# Reading the interface of a minibinder for a PilZ domain-containing protein

The target, a PilZ domain-containing protein from Polyangiaceae: MERRIGPRALCDYPLVAIVDGHRHTCRAVDLSVSGLVFEVPRGLVDRELSLTTAFELDVGAGRPIRLRGRPIWSKDRLQAIRFVSMNDADRLTLAEQLDRKKVLGDPLH

The starting binder, 83 residues long: SMQELEALLEYAGLLYILIIRSVKAGDAKRAREYISETRELIAELESILKNDKTDDEDEKEVLKQSIDFAKAVVKKGNELLAA

The predicted pose of the binder on its target:
């Protein structure tokens, strides 16, 4: 399994998943400029996230980052997503917040 | 592949962080070197987009996002140096 390279962080940021028009509050627990891992909330446990899903991520930068993501993998109550839509300003903000935290990445290899 | 494209997007993010850190350290020469490297990445990404006829819509989207983001990194990096 390939590892993501570049800046990433273990985190505990508020995340809202928007599924079928309903807002589900949850927590992002791993974050990079290309994706995140979140803890699946109780209301989504039995639902398959097979489609591009809208999220709002709060990294403490004044307003939430709006993004769309697709599932990569799931394990237990964790779901990894790949960002497929995020505007440039928000991605710059995300990178800035990752720089403010210790960058924790897996070594290549 | 998607993994390779994601790695290039993440590399652009790394370059942005290195630019920020260089500017904060007062090392404008180093910041300019990272901006130049980001420009090289843009050229590589645009070449991949031009020469790759993949039908995978997700890969094309990640590639376009990577180009847009890398261009934003260059623009912001130059702004940071001018301040």
């Amino acid at each position: 399994m390939e590892r993501r390279i570049g800046p990433r962080a273990l985190c505990d940021y508020p995340l809202v998943a928007i599924v079928d028009g309903h807002r589900h509050t949850c927590r992002a627990v791993d974050l990079s400029v290309s994706g995140l891992v979140f803890e699946v909330p109780r209301g989504l446990v039995d639902r398959e996230l097979s489609l591009t899903t809208a999220f709002e991520l709060d990294v403490g930068a004044g307003r939430p980052i709006r993004l769309r993501g697709r599932p990569i993998w799931s394990k237990d109550r964790l779901q990894a997503i790949r960002f497929v839509s995020m505007n440039d300003a928000d991605r710059l903000t995300l990178a800035e917040q990752l720089d403010r935290k210790k960058v924790l990445g897996d070594p290549l290899h | 592949s998607m993994q390779e494209l994601e790695a290039l997007l993440e590399y652009a993010g790394l370059l942005y962080i290195l630019i920020i850190r260089s500017v904060k350290a007062g090392d404008a020469k180093r910041a300019r070197e990272y901006i130049s490297e980001t420009r090289e990445l843009i050229a590589e990404l645009e070449s991949i987009l031009k020469n790759d006829k993949t039908d995978d819509e997700d890969e094309k989207e990640v590639l376009k996002q990577s180009i847009d983001f890398a261009k934003a990194v260059v623009k912001k990096g130059n702004e940071l140096l001018a301040a």

The target's site combines a helical stretch (Asp88, Arg91, Leu92, Ala95, Glu96, Asp99), strand residues including Arg70 and Arg82 to Ser85, and a loop bearing Val33 and Ser34. The binder meets it with helices 1 and 3. All structures and binding outcomes here come from computation, not experiment.

Each variant is compared with the parent sequence, the best design up to that point. Mutations are always in the binder.

## p.Lys76His

Lys76, on helix 3, grazes target Leu92. Is p.Lys76His predicted to be the better binder?

No, it is predicted to be far worse, and the variant cannot be placed reliably on the target. So light a contact does not explain so large a loss.

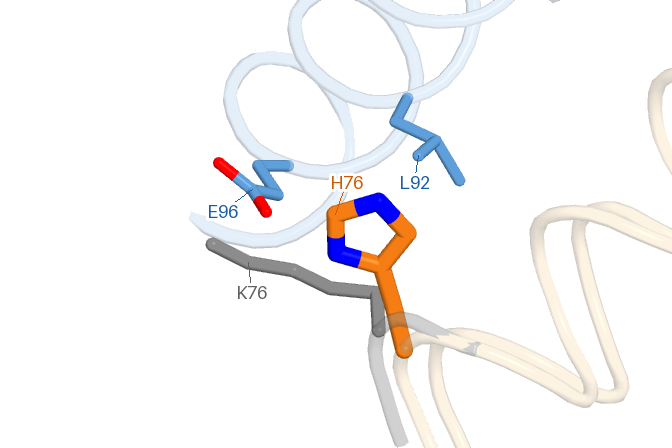
p.Lys76His near target Leu92 and Glu96, with the old side chain gray, the new one orange and target residues blue. These views use one predicted model apiece and draw its polar contacts as dashes; the text goes by what most predictions agree on, which may be fewer bonds.

## p.Asp68Ser

Asp68, on helix 3, sits close to the similarly charged target Asp88. What, is the predicted consequence of p.Asp68Ser?

Improvement, and a large one. Ser68 hydrogen-bonds to target Asp88, as does the backbone of binder Phe69. A small, neutral hydroxyl probably turns repulsion into attraction. This variant becomes the parent sequence.

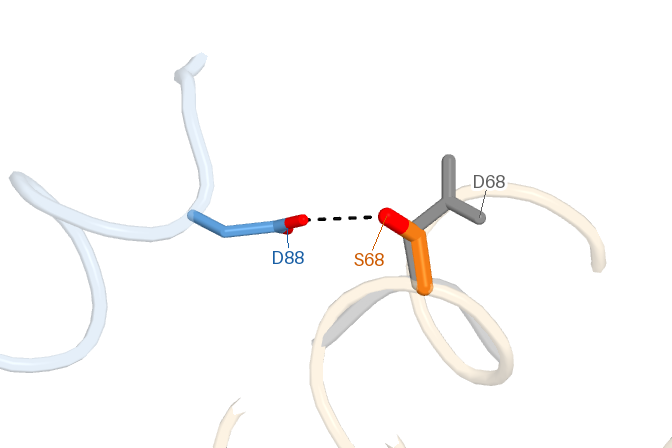
p.Asp68Ser beside target Asp88.

## p.Leu9Val and p.Phe69Glu

Leu9, on helix 1, rests against target Ser34 and Arg91, while Phe69, on helix 3, covers target Arg91 and Leu92. Is this pair of mutations positive, negative or null for predicted affinity?

Strongly negative, most likely. No dependable complex emerges. Valine shortens one nonpolar contact and glutamate brings negative charge near target Asp88, so either could be responsible.

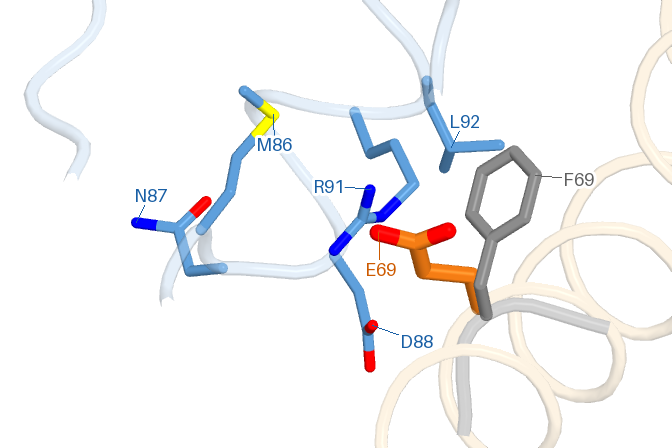
p.Phe69Glu overlaid on the parent's pose, with target Met86, Asp88, Arg91 and Leu92.

## p.Ala72Tyr

Ala72, on helix 3, lies against target Asp88. Can p.Ala72Tyr be ordered without expecting a loss of binding?

No, predicted binding drops sharply, and the binder's placement becomes uncertain. A space that suits a methyl group probably cannot hold an aromatic ring.

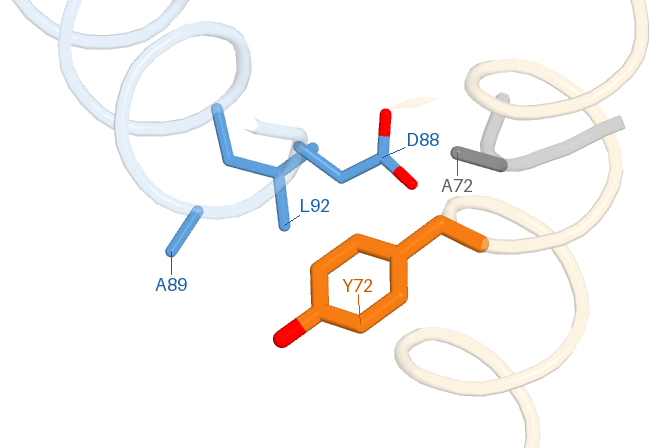
p.Ala72Tyr with target Asp88, Ala89 and Leu92.

## p.Leu14Met

Leu14, on helix 1, brushes target Gly6 and Pro7. How does p.Leu14Met affect modelled binding?

The effect is neutral, with predicted binding about the same. Methionine makes similar light contacts, although binder Glu10 loses its hydrogen bond to target Ser32. This peripheral position seems to accept either nonpolar chain, and the parent sequence keeps leucine.

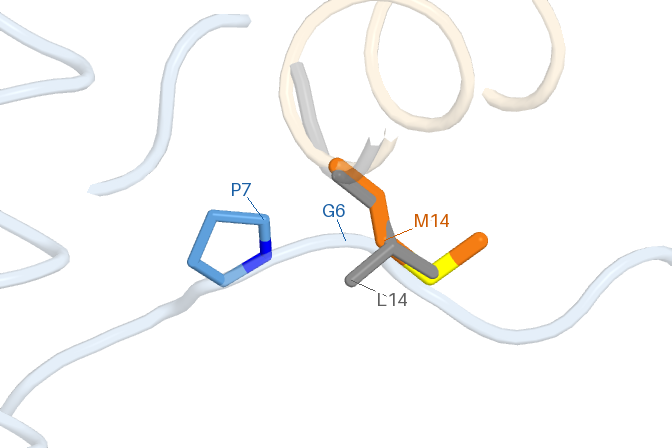
p.Leu14Met next to target Gly6 and Pro7.

## p.Glu10Trp and p.Phe69Gln

Glu10, on helix 1, contacts target Arg4, Val33 and Ser34 and hydrogen-bonds to Ser32 and Ser34. Binder Phe69 lies over target Arg91 and Leu92. True or false: p.Glu10Trp with p.Phe69Gln is expected to favor binding?

False; the pair is predicted to disfavor it heavily, leaving no trustworthy bound arrangement. Lost hydrogen bonds, lost aromatic packing or both may be the cause.

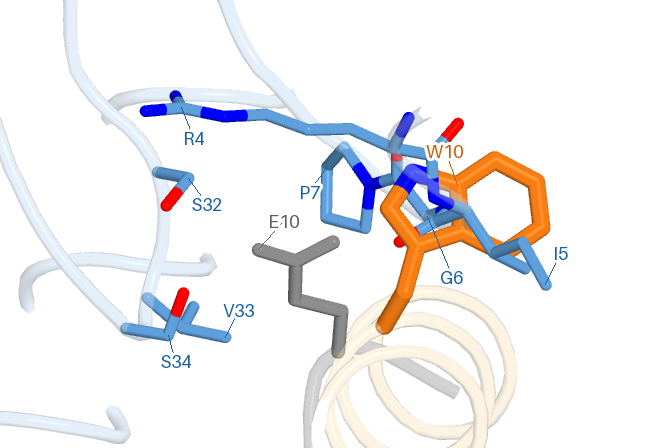
p.Glu10Trp overlaid on the parent's pose, with target Arg4 to Pro7 and Ser32 to Ser34.

## p.Ile17Arg

Ile17, on helix 1, presses against target Ala95 and Asp99. Is p.Ile17Arg predicted to bind better?

No, it is predicted to bind much worse. Arginine keeps both contacts and reaches target Leu98, while binder Asp58 stops packing against target Arg70. The contacts hardly explain the drop, though partly burying a charge may be costly.

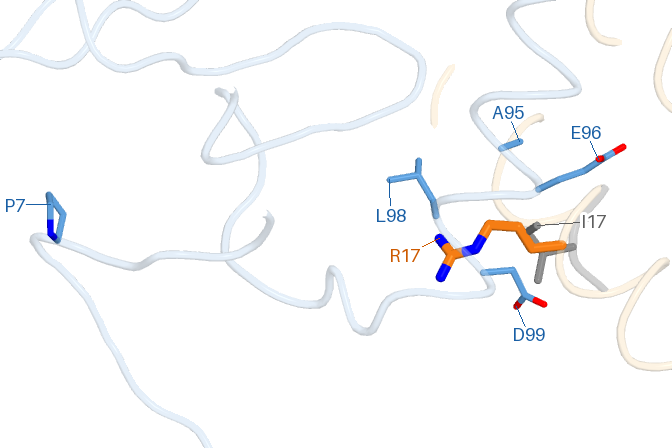
p.Ile17Arg with target Ala95, Leu98 and Asp99.

## p.Glu10Phe

The carboxylate of binder Glu10 accepts hydrogen bonds from target Ser32 and Ser34. Which word describes predicted binding after p.Glu10Phe?

Decline, and a steep one, with no convincing docked structure. This mutation isolates position 10. Phenylalanine is bulky and cannot form those bonds, which suggests that the serines need a polar partner.

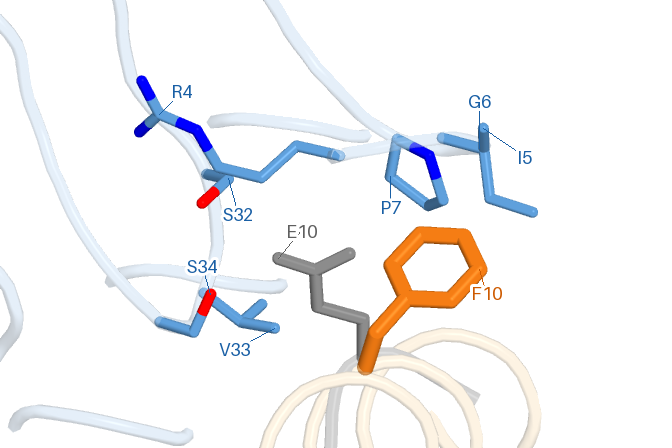
p.Glu10Phe with target Arg4 to Pro7 and Ser32 to Ser34.

## p.Ser68Tyr

Ser68 donates a hydrogen bond to target Asp88. Does p.Ser68Tyr rate as positive, negative or null for computed affinity?

Negative, most likely, and by a wide margin. Tyrosine only skims target Asp88, and the backbone of binder Phe69 loses its bond to that residue. The hydroxyl apparently needs to sit close to the helix, where serine holds it.

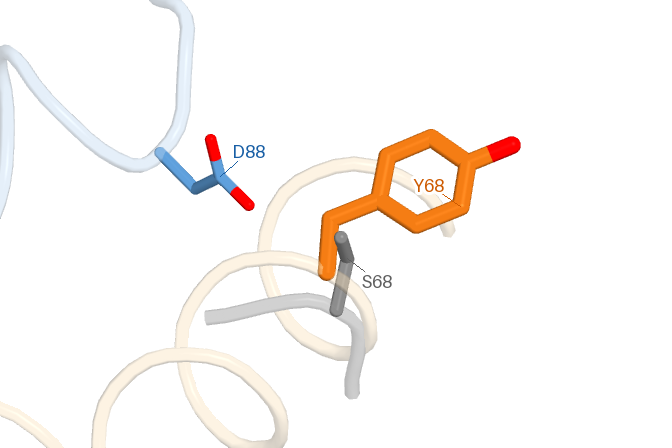
p.Ser68Tyr beside target Asp88.

## p.Glu10Asp and p.Gly13Ala

Glu10 bonds to target Ser32 and Ser34, and Gly13, a turn along helix 1, lightly meets target Pro7 and Ala95. Can this pair of mutations be ordered without expecting to lose binding?

Yes, predicted binding holds steady. Asp10 retains only the bond to target Ser34, while Ala13 settles against target Pro7 and Val33. A loss and a gain may cancel, or both may be minor. Neither mutation is carried forward.

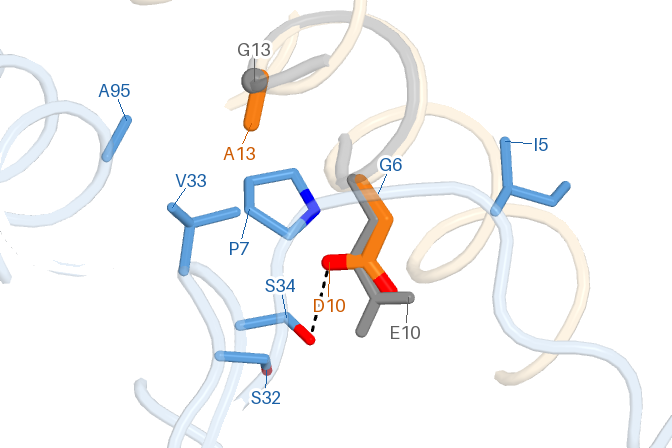
p.Glu10Asp and p.Gly13Ala with target Pro7, Ser32 to Ser34 and Ala95.

## p.Gln65Phe

Gln65, on helix 3, hydrogen-bonds to target Arg91 and the backbone of target Val84. What is the expected effect of p.Gln65Phe?

Unfavorable: predicted binding suffers badly. The ring contacts the same residues but cannot replace the amide's hydrogen bonds. Binder Ile17 gains target Leu104, but binder Leu9, Glu10 and Phe69 lose interactions with target Arg91, Ser32 and Asp88, respectively, suggesting a shifted fit.

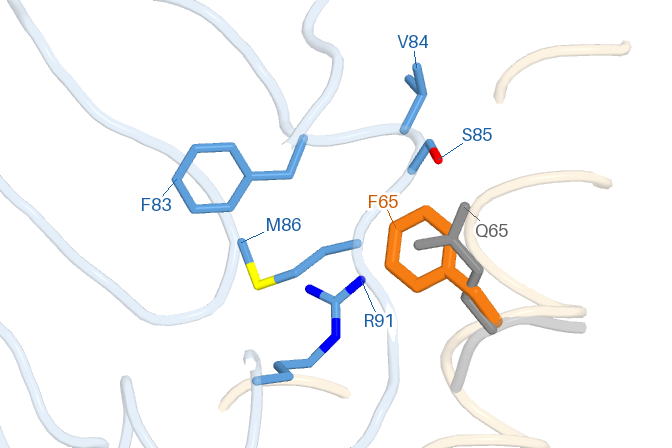
p.Gln65Phe with target Phe83 to Met86 and Arg91.

## p.Leu9Asn and p.Gly13Ala

Leu9 leans on target Ser34 and Arg91, and Gly13 just reaches target Pro7 and Ala95. True or false: these mutations together are predicted to favor binding?

False; they are predicted to disfavor it. Asn9 only grazes target Val33 and Ser34, while Ala13 meets Val33. Binder Glu10 trades target Arg4 for Ile5 and loses its serine hydrogen bonds. Weaker packing at position 9 is a plausible cause, though it is not isolated.

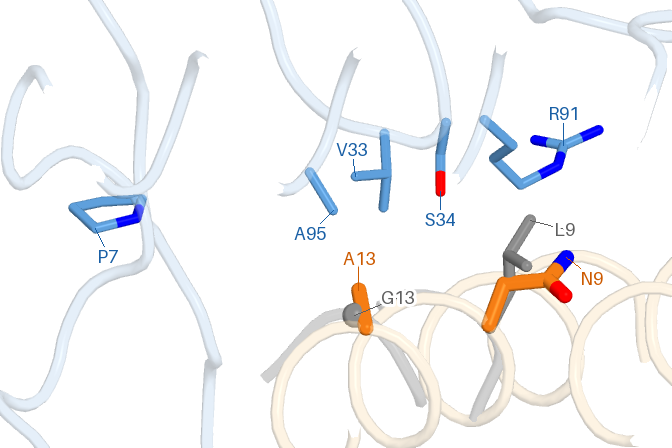
p.Leu9Asn and p.Gly13Ala with target Pro7, Val33, Ser34, Arg91 and Ala95.

## p.Leu9Ile and p.Phe69Gln

Binder Leu9 and Phe69 both contact target Arg91, with Leu9 also on target Ser34 and Phe69 on target Leu92. Is this double variant predicted to be the better binder?

No, it is predicted to be far worse, and its position on the target is unresolved. Every variant lacking Phe69 fares poorly, hinting that the ring matters, but each carries a second mutation.

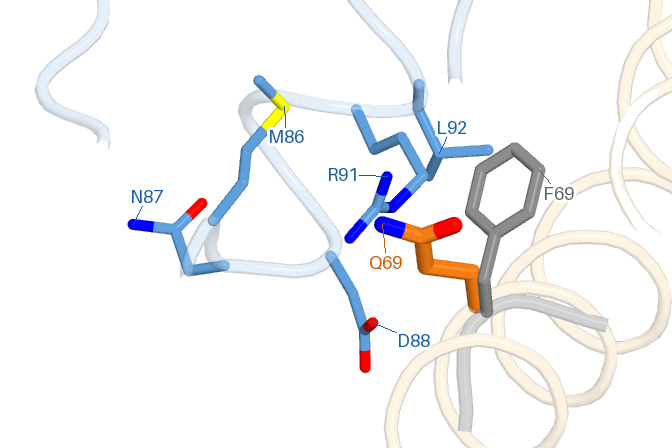
p.Phe69Gln overlaid on the parent's pose, with target Met86, Asp88, Arg91 and Leu92.

## p.Leu9Trp

Leu9 spans target Ser34 and Arg91. What change in binding is predicted for p.Leu9Trp?

None, essentially. Tryptophan keeps those neighbors, spreads over target Phe83 to Met86 and hydrogen-bonds to the target's Val33 backbone. Elsewhere, binder Lys24 gains a salt bridge to target Asp99, while binder Met2 and Ile17 lose contacts. There seems to be room for a large ring, but gains and losses may balance. Leucine stays.

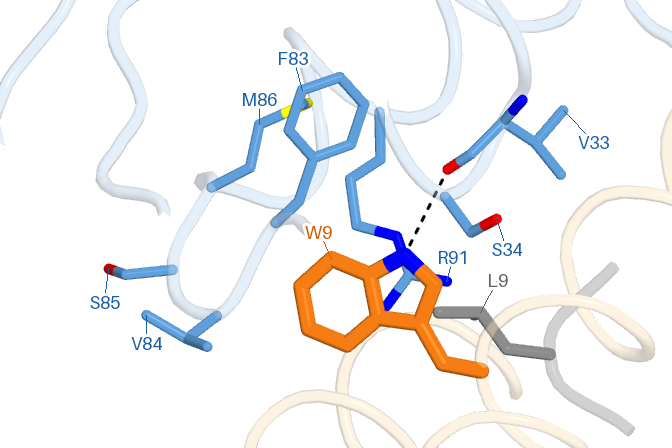
p.Leu9Trp with target Val33, Ser34, Phe83 to Met86 and Arg91.

## p.Glu6Val and p.Glu61Asn

Glu6, on helix 1, touches target Ser34 and forms a salt bridge with target Arg82, but also lies near target Glu2. Glu61, on helix 3, brushes target Val84. Is this pair of mutations positive, negative or null for predicted affinity?

Positive, most likely. Asn61 rests on target Val84 and hydrogen-bonds to its backbone, while Val6 only skims target Ser34 and Arg82. Binder Glu10 gains a salt bridge to target Arg8, and binder Gln65 a bond to the target's Phe83 backbone. New bonds and relief of repulsion from target Glu2 may both contribute, so neither mutation gets sole credit. Both enter the parent sequence.

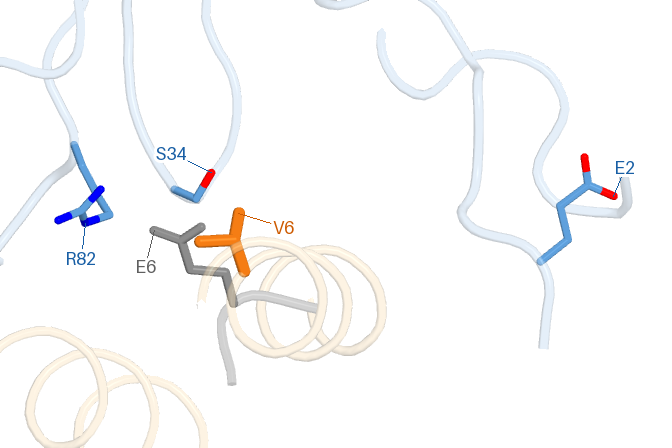
p.Glu6Val with target Glu2, Ser34 and Arg82.

## p.Gln3Glu

Gln3, early in helix 1, has marginal contact with target Arg3. Can p.Gln3Glu be ordered without expecting weaker binding?

Yes, binding is predicted to stay level. Despite the opposite charges, glutamate forms no lasting contact with that arginine, perhaps because it remains in solvent. The mutation is not kept.

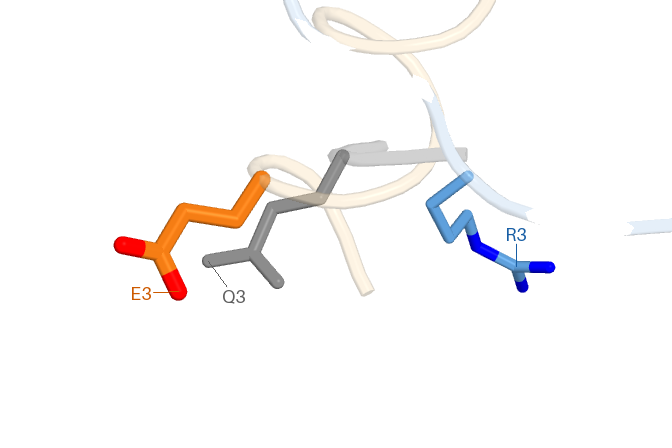
p.Gln3Glu near target Arg3.

## p.Leu9Lys

In the current parent sequence, Leu9 sits against target Ser34. What does p.Leu9Lys do to modelled binding?

It is very unfavorable: predicted binding suffers, and no reliable binding mode appears. Since tryptophan is tolerated, charge is a likelier problem than size, especially with target Arg91 nearby.

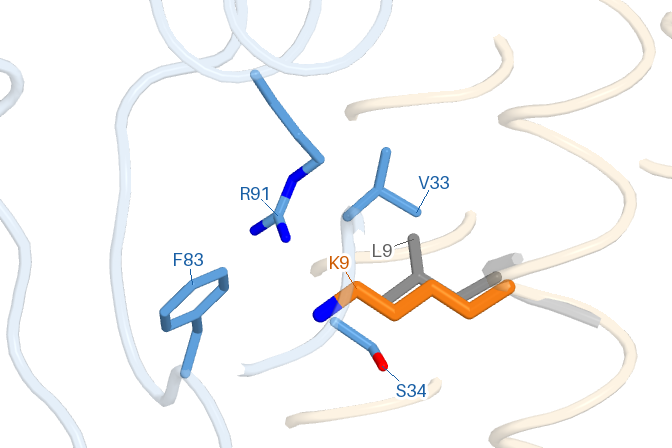
p.Leu9Lys overlaid on the parent's pose, with target Val33, Ser34, Phe83 and Arg91.

## p.Ala72Trp and p.Val73Ile

On helix 3, Ala72 abuts target Asp88 and Val73 grazes target Leu92. True or false: this pair of mutations is expected to favor binding?

False; it is predicted to disfavor binding greatly, and the complex cannot be modelled with confidence. Crowding at position 72 would agree with p.Ala72Tyr, though isoleucine may also contribute.

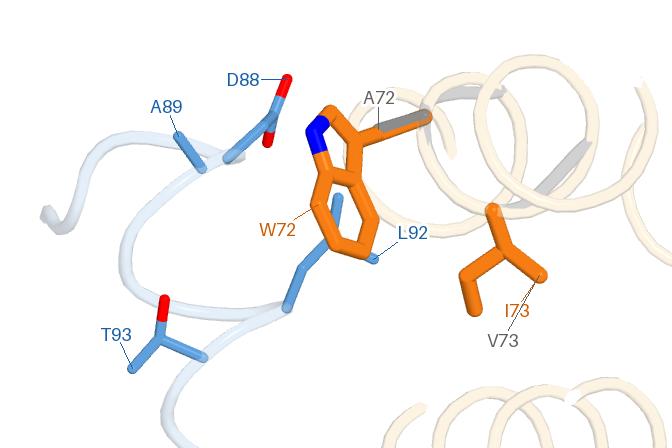
p.Ala72Trp and p.Val73Ile with target Asp88, Ala89, Leu92 and Thr93.

## What this target wants from a binder

The best design overall carries p.Glu6Val, p.Glu61Asn and p.Asp68Ser: SMQELVALLEYAGLLYILIIRSVKAGDAKRAREYISETRELIAELESILKNDKTDDEDEKNVLKQSISFAKAVVKKGNELLAA

It is predicted to bind far better than the starting binder, with a confidently modelled interface.

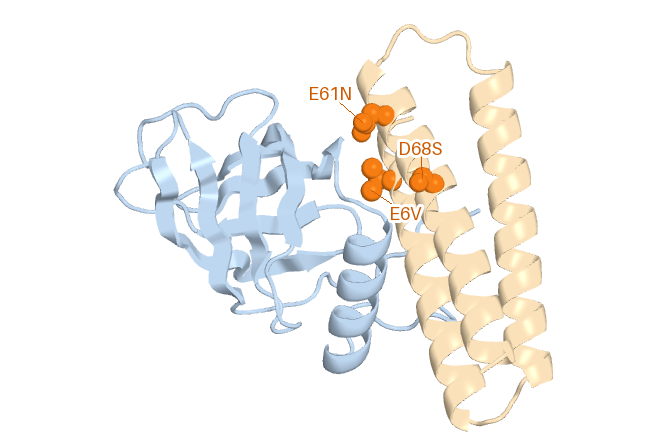
The final complex, with the target pale blue, the binder pale orange and side chains that differ from the start as orange spheres.

On binder helix 3, the predictions favor a small, neutral hydrogen-bond donor at 68 and a small residue at 72, both facing target Asp88. They favor the amide of Gln65 beside the target's strand backbone and Arg91, and retaining Lys76 and probably Phe69 over target Leu92. Binder Asn61 and Val6 are favored as a pair.

On helix 1, they favor leucine or tryptophan at 9, an acidic side chain at 10 for target Ser34, and isoleucine over arginine at 17. Binder Tyr16, Arg21 and Asp58 add polar links to target Glu96, Asp99 and Arg70, respectively, although no variant tests them.

The predictions argue against negative charge next to target Asp88, positive charge at binder positions 9 and 17, and aromatic rings at 10, 65, 68 and 72.